# Reading a nanobody interface on a molybdopterin oxidoreductase

A lone phenylalanine is the only aromatic residue in this binding site. It sits in a loop among leucines, glycines and aspartates, near a short strand and the end of a helix. The target is a molybdopterin oxidoreductase from Spirochaetota, possibly just one domain of it, and the binder is a nanobody.

Target sequence: MNGGRQSEGRELVCIACPVGCRLRVFQEQGEIRVQGNQCEKGDTYGREELLAPRRVVTATVRLAGSALRRLPVKTHRPLPREHITALLTEASRLEVQAPVARGQVLLGDFLGTGVDLVATRTVPAYDR

Starting nanobody: QVQLVESGGRLVQTGGSLRLSCAASGDTSSIYGMGWFRQAPGKEREFVAAINSNGTIRYYADSVAGRFTISRDNAKNTVALQMNSLKPEDTAIYYCAARNSPRWNAPYDYWGQGTQVTVSS

Here is the predicted structure of the unmutated complex.
Amino acid sequence: MNGGRQSEGRELVCIACPVGCRLRVFQEQGEIRVQGNQCEKGDTYGREELLAPRRVVTATVRLAGSALRRLPVKTHRPLPREHITALLTEASRLEVQAPVARGQVLLGDFLGTGVDLVATRTVPAYDR
Amino acid sequence: QVQLVESGGRLVQTGGSLRLSCAASGDTSSIYGMGWFRQAPGKEREFVAAINSNGTIRYYADSVAGRFTISRDNAKNTVALQMNSLKPEDTAIYYCAARNSPRWNAPYDYWGQGTQVTVSS
């Protein structure tokens, strides 16, 4: 059950104290484990980093120049939960011109997170 | 090194239409995105609309969506703002702006002098 998925574990450098321990943080049987810390601060830091929830966000945006009026979009990887409302607000303000290729980036590096909003399907231009 | 000149601002009645134009000149080869901002007296400048370099991605503030249309003519290095169903709250100085970055929300590097739009009630 462990490996290759959400619970694979993350390696971090702890910044909570001057030692700078290299941490391994993972989820095991529903519990968060921190290894490599030399003090309580490292354990706390590791848990908080793993618990920062992220979600792939899906939405539609306005589409012009095609028979389809709305374009389905998603984030190409999980976005921090605190930014979802801001992303959806910005998506509501977009208008994309067909043709559109699946995977085309519509909002790049949202709020400096490295997360893009991309088209989920190819849509040809409306030729009247 | 980039100059932006707005035109088209004038007095119009509520419900009227107006088209603003912005011509870019100088070292325009690095301009990636252009947009429109506005500032009413006593208020902070606010975003109105933006368009990317090839015109395929457009953005609108909520207050203007469905009423305003941004368009771009790269052969002439111009951007236009078609404003329909104008309201008194659209009264402002409208500024054209341009940026060197492809990021849609990057800071704008160049600004025009502004053109006054007044919508009478």
């Amino acid at each position: 059950m462990n490996g290759g998925r959400q619970s694979e574990g993350r390696e971090l450098v702890c910044i909570a104290c001057p030692v700078g321990c290299r941490l391994r943080v993972f989820q095991e049987q529903g519990e968060i484990r921190v290894q490599g810390n030399q003090c309580e601060k490292g354990d706390t830091y590791g848990r908080e980093e793993l618990l920062a929830p992220r979600r792939v966000v899906t939405a539609t945006v306005r589409l012009a120049g095609s028979a389809l009026r709305r374009l389905p979009v998603k984030t190409h990887r999980p976005l921090p939960r605190e930014h979802i409302t801001a992303l959806l607000t910005e998506a509501s303000r977009l208008e994309v011109q067909a043709p559109v290729a699946r995977g085309q980036v519509l909002l790049g590096d949202f709020l400096g997170t490295g997360v893009d909003l991309v088209a989920t399907r190819t849509v040809p231009a409306y030729d009247r | 090194q980039v100059q932006l000149v707005e035109s088209g601002g004038r007095l119009v009645q509520t419900g009227g239409s107006l088209r603003l134009s912005c011509a870019a000149s100088g070292d325009t080869s690095s301009i990636y995105g252009m947009g429109w901002f506005r500032q009413a007296p006593g208020k902070e400048r606010e975003f109105v609309a933006a368009i990317n370099s090839n015109g395929t991605i457009r953005y609108y503030a909520d207050s203007v969506a469905g009423r305003f249309t941004i368009s771009r003519d790269n052969a002439k290095n111009t951007v236009a703002l078609q404003m329909n169903s104008l309201k008194p709250e659209d009264t402002a100085i409208y500024y054209c702006a341009a940026r060197n970055s492809p990021r849609w929300n990057a800071p704008y590097d160049y600004w025009g002098q502004g053109t006054q739009v007044t919508v009478s009630s």

All structures and binding outcomes here are computed, and none has been measured. Residues are numbered sequentially along each chain, with no antibody numbering scheme.

The starting binder's Thr56, Arg58 and Tyr60 form backbone hydrogen bonds with the target's Gln97, Glu95 and Arg93, respectively. In CDR3, Trp104 rests against the target's Glu90, Leu107 and Phe110. Salt bridges join binder Arg58, Asp62 and Arg103 to target Glu95, Arg93 and Asp109. Each variant is built on, and compared with, the best design so far: the incumbent.

## CDR3 and its CDR2 neighbors

The binder bearing P102Y is predicted to outperform the starting design. Pro102, in CDR3, makes no steady contact. Tyrosine reaches the target's Val105, Gly108 and Asp109 and hydrogen-bonds to Asp116, so a longer side chain with a polar tip seems to suit this spot. Binder Trp104 also gains a backbone bond to target Gly108, while Tyr60 stops touching target Glu95. This variant becomes the incumbent.

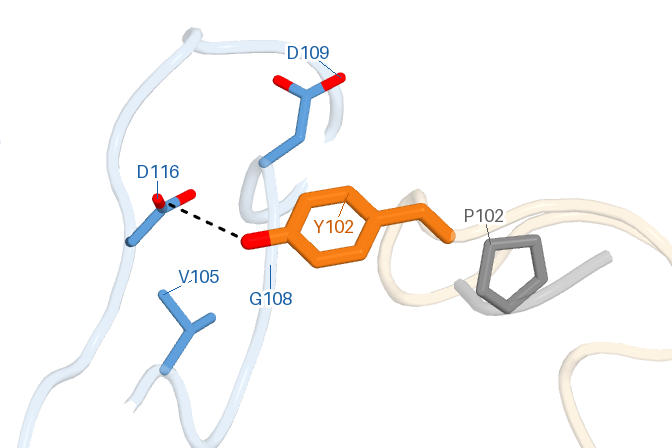
P102Y is shown near target Val105, Gly108, Asp109 and Asp116, with the old side chain gray, the new one orange and target residues blue. These views use one predicted model apiece and draw its polar contacts as dashes; a bond that most other predictions lack is treated as absent in the text.

The variant combining T56S and N105G is expected to associate more readily than the incumbent. In CDR2, Ser56 keeps the backbone bond to target Gln97. In CDR3, Gly105 only grazes target Leu111, which asparagine leaned on, but neighboring Trp104 gains a backbone bond to Leu111 and a hydrogen bond to target Glu90. Glycine may let the loop settle closer, though neither swap is tested alone. Both are carried forward.

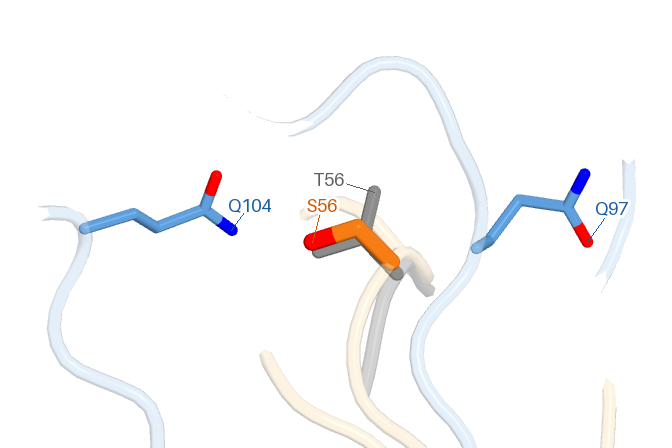
T56S is shown beside target Gln97 and Gln104.

Next to the incumbent, the variant with N100V and Y102P is predicted to bind worse. CDR3 position 100 makes no steady contact as either residue. Proline at 102 gives up tyrosine's packing and its bond to target Asp116, merely brushing Gly108. Binder Arg103 also loses contact with target Gly112, and Trp104 its backbone bond to Leu111. Neither swap is kept.

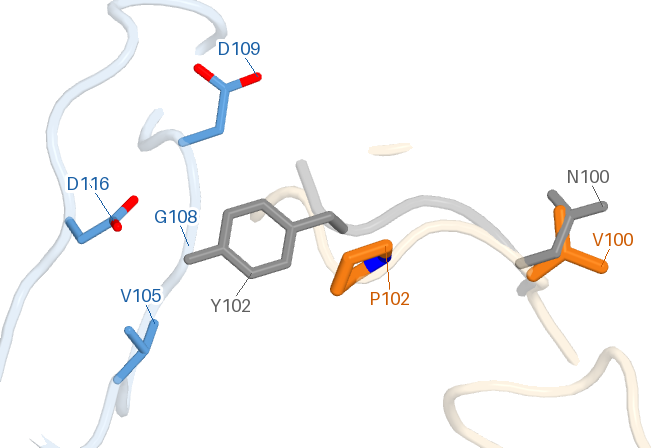
Y102P and N100V are shown with target Val105, Gly108, Asp109 and Asp116.

In the modelled complex, the variant with S56H and I57W binds far less favorably than the incumbent. Before these CDR2 swaps, Ser56 bonds to the backbone of target Gln97 and Ile57 lies against Leu106. Afterward, no reliable pose emerges. Two bulky rings may crowd the target's strand, but that is a guess, and the pair is dropped.

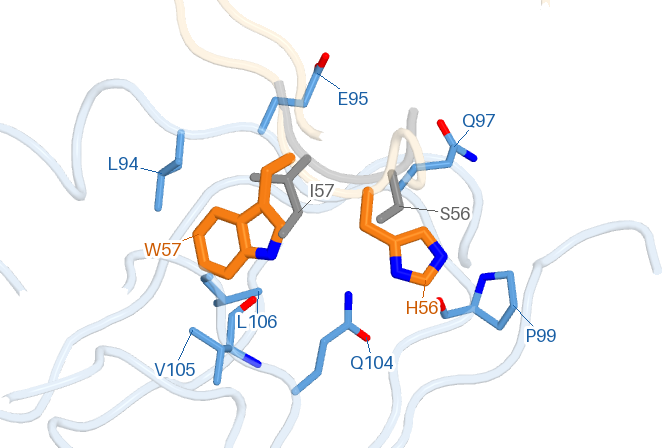
I57W and S56H are overlaid on the earlier design's pose, near target residues including Glu95, Gln97 and Leu106.

With Y102P alone, predicted engagement with the target fades. Again a slight touch on target Gly108 replaces tyrosine's broad packing and its bond to Asp116. The proline is therefore enough to cause a setback without N100V, and Tyr102 stays.

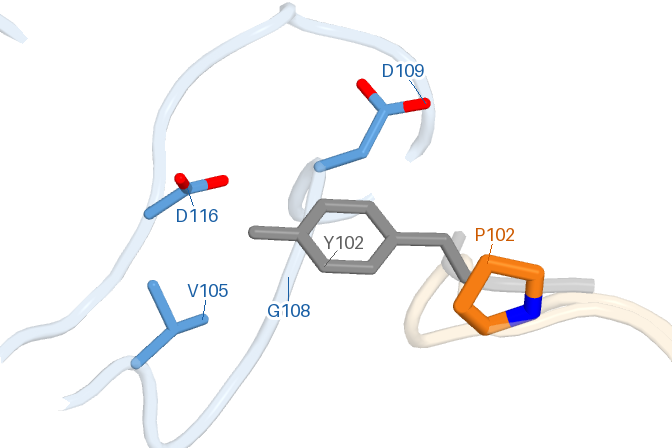
Y102P is shown facing target Val105, Gly108, Asp109 and Asp116.

## Along the target's strand and helix

The binder bearing G55F is predicted to perform about like the incumbent. Gly55, in CDR2, has no steady partner, and phenylalanine only skims target Gln97. The position appears to have room for a ring but little for it to grip. The incumbent is unchanged.

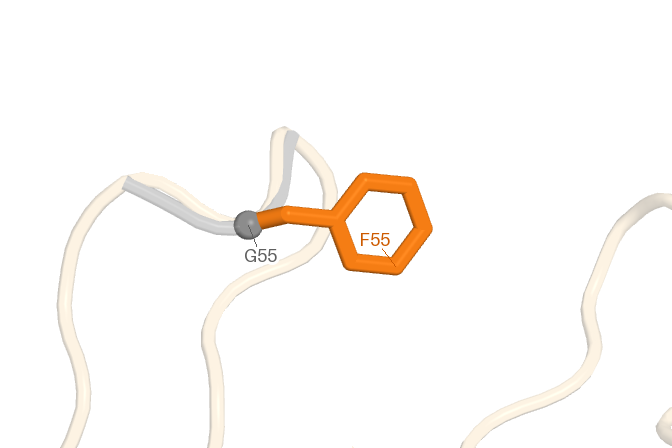
G55F is shown with no target residue close enough to be drawn.

The S56P variant is expected to associate far less readily than the incumbent. The backbone bond to target Gln97, which both threonine and serine support, gives way to a faint contact. Proline has no amide hydrogen and restricts backbone shape, and either property could spoil pairing with a strand. Ser56 stays.

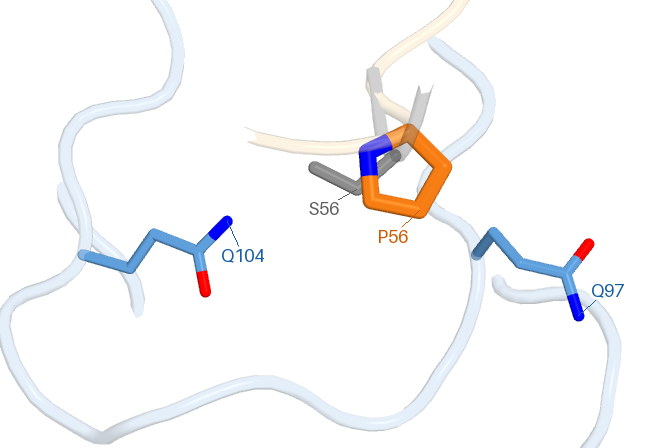
S56P is shown beside target Gln97 and Gln104.

Next to the incumbent, the variant with G55L and Y59L is predicted to bind far worse. Leu55 hardly reaches target Gln97. Tyr59, also in CDR2, hydrogen-bonds to target Glu90 and packs against Glu90, Arg93 and Leu94, whereas leucine retains only Leu94. Binder Ser56 and Ile57 gain contacts with target Gln104 and Val96, but Tyr102 loses Val105 and Asp116. The missing tyrosine at 59 is a plausible cause, though it is not isolated. Both swaps are discarded.

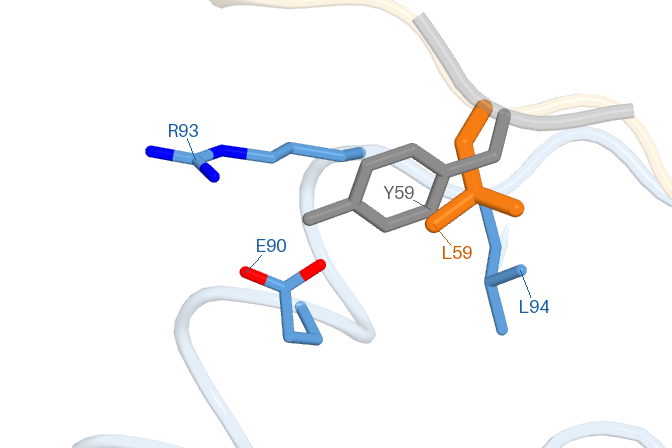
Y59L is shown against target Glu90, Arg93 and Leu94.

In the modelled complex, the variant with G55S and Y59I binds less favorably than the incumbent. Ser55 barely meets target Gln97. Ile59 keeps Arg93 and Leu94 but has no hydroxyl for Glu90. Binder Trp104 also loses its bond to Glu90, and Tyr102 its hold on target Asp116. Both variants that remove Tyr59 suggest that hydrophobic bulk alone is insufficient here, although each also changes position 55. The incumbent stands.

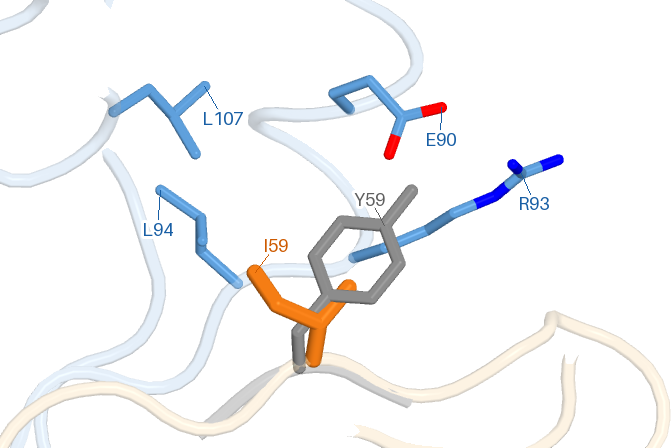
Y59I is shown among target Glu90, Arg93, Leu94 and Leu107.

## Around target Leu106, Leu111 and Glu95

With I57Y and G105I, predicted engagement falls sharply. In the incumbent, Ile57 sits against target Leu106 and Gly105 lies at the edge of Leu111. The variant yields no trustworthy pose, so its contacts cannot explain the result. Added bulk at either position could be responsible, and neither swap is kept.

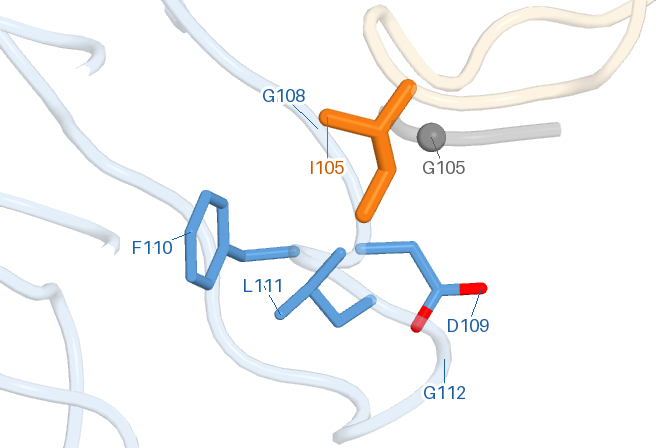
G105I is overlaid on the earlier design's pose, beside the target loop from Gly108 to Gly112.

The binder bearing R58I and R103K is predicted to underperform the incumbent. In CDR2, Ile58 preserves the backbone bond to target Glu95 but loses arginine's packing and salt bridge there, along with its hydrogen bond to Gln97. In CDR3, Lys103 still touches target Asp109, yet lacks the salt bridge and the Gly112 contact despite its positive charge. Binder Tyr102 also releases Asp109 and Asp116. Weaker charge pairing probably matters, but the cost cannot be divided between the swaps. Both arginines stay.

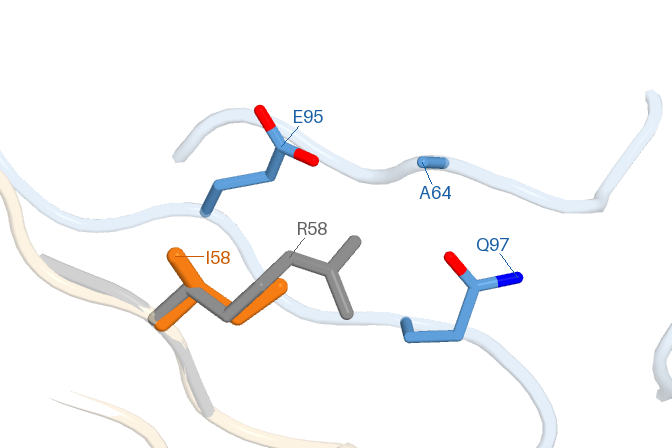
R58I is shown near target Ala64, Glu95 and Gln97.

The I57R variant is expected to associate far less readily than the incumbent. It has no dependable pose to compare with isoleucine's packing on target Leu106. A long, charged side chain plausibly fits this hydrophobic spot poorly. Every variant that enlarges position 57 loses its pose, suggesting limited room, though only this one isolates the position. Ile57 remains.

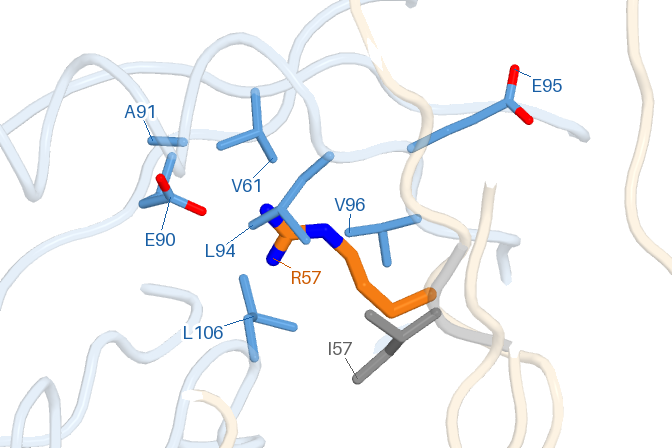
I57R is overlaid on the earlier design's pose, among target residues including Leu94, Val96 and Leu106.

## Facing target Asp109 and Asp116

Next to the incumbent, the Y102R variant is predicted to bind better. Arginine gives up tyrosine's packing on target Val105, Asp109 and Asp116, keeps Gly108, and forms a salt bridge with Asp116 in place of the hydrogen bond. On this acidic patch, complementary charge seems worth more than broad contact. This variant becomes the incumbent.

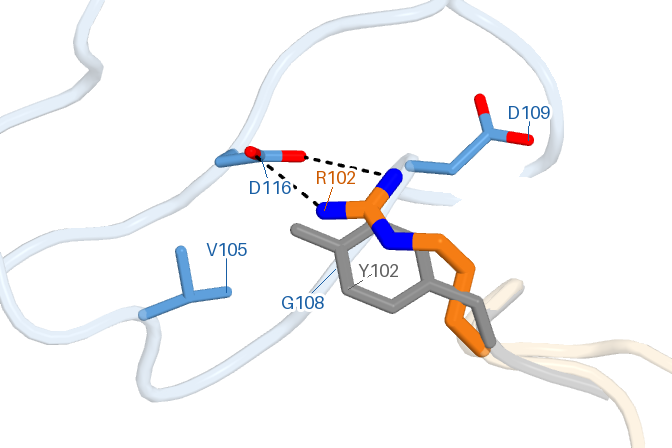
Y102R is shown with target Val105, Gly108, Asp109 and Asp116.

In the modelled complex, the R103H variant binds far less favorably than the incumbent. Histidine, shorter and mostly neutral, still touches target Asp109 but loses the salt bridge and the Gly112 contact. The losses spread: binder Arg102 no longer pairs with Asp116, Trp104 loses its backbone bond to Leu111, and Arg58 stops packing on Glu95. Arg103 may help position the whole loop, and it is retained.

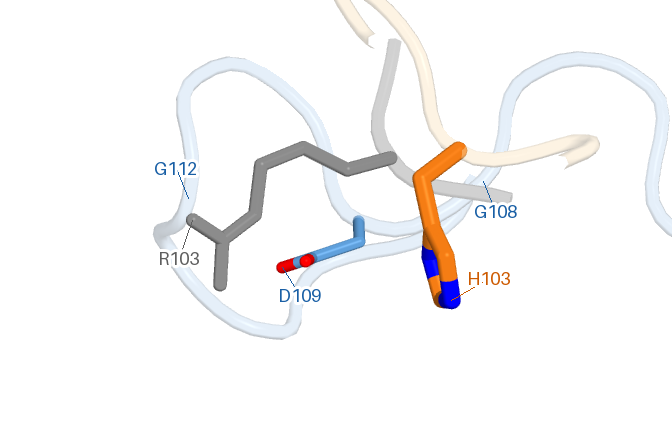
R103H is shown beside target Gly108, Asp109 and Gly112.

With R102L, predicted engagement drops steeply. Leucine makes no steady contact, forfeiting target Gly108 and the Asp116 salt bridge. Binder Arg103 also slips from Gly112, and Trp104 loses its backbone bond to Leu111. Like proline, leucine offers an aspartate no polar partner, which may explain why both fare poorly. Arg102 stays.

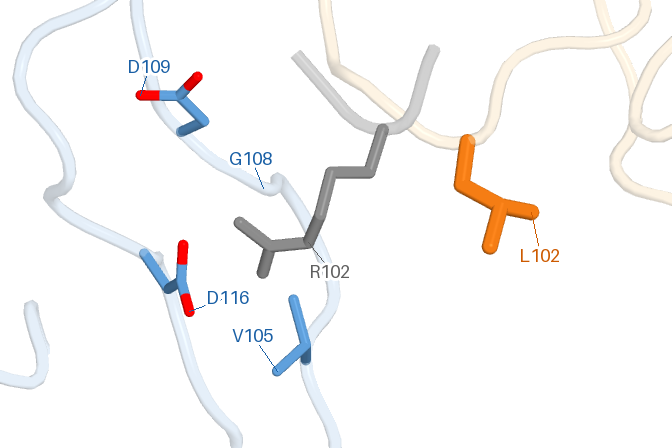
R102L is shown near target Val105, Gly108, Asp109 and Asp116.

## The whole interface

The best design is the Y102R variant, which differs from the start by T56S, P102R and N105G. It is predicted to bind far better than the starting nanobody, and its modelled interface is confident.

Final nanobody: QVQLVESGGRLVQTGGSLRLSCAASGDTSSIYGMGWFRQAPGKEREFVAAINSNGSIRYYADSVAGRFTISRDNAKNTVALQMNSLKPEDTAIYYCAARNSRRWGAPYDYWGQGTQVTVSS

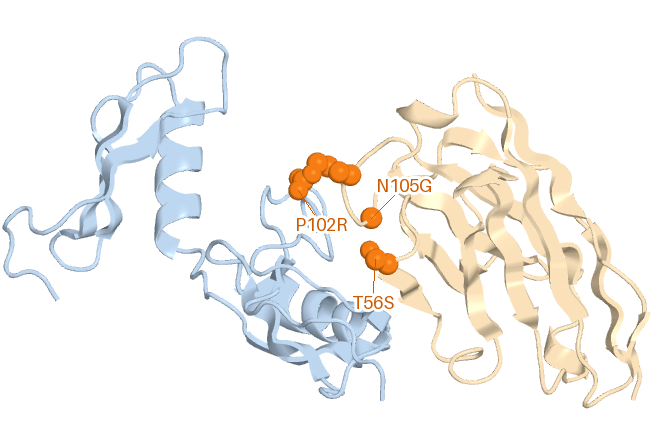
The whole final complex shows the target in pale blue, the binder in pale orange and the side chains that differ from the start as orange spheres.

Along the target's strand and helix, the predictions favor intact backbone bonds from binder positions 56, 58 and 60. They favor a small residue such as serine at 56, isoleucine at 57 against target Leu106, arginine at 58 for Glu95 and Gln97, and tyrosine at 59 for Glu90, Arg93 and Leu94. The evidence at 58 and 59 comes only from paired swaps.

In CDR3, the predictions favor arginines at 102 and 103, facing target Asp116 and Asp109, with tyrosine a second choice at 102. Glycine is tentatively preferred at 105. Binder Trp104, against target Leu107 and Phe110, and Asp62, paired with target Arg93, contribute to the interface but are never varied.

The predictions argue against proline at 56, large or positively charged residues at 57, aliphatic replacements at 59, proline or leucine at 102, and histidine at 103. Extra bulk at 55 brings no predicted benefit.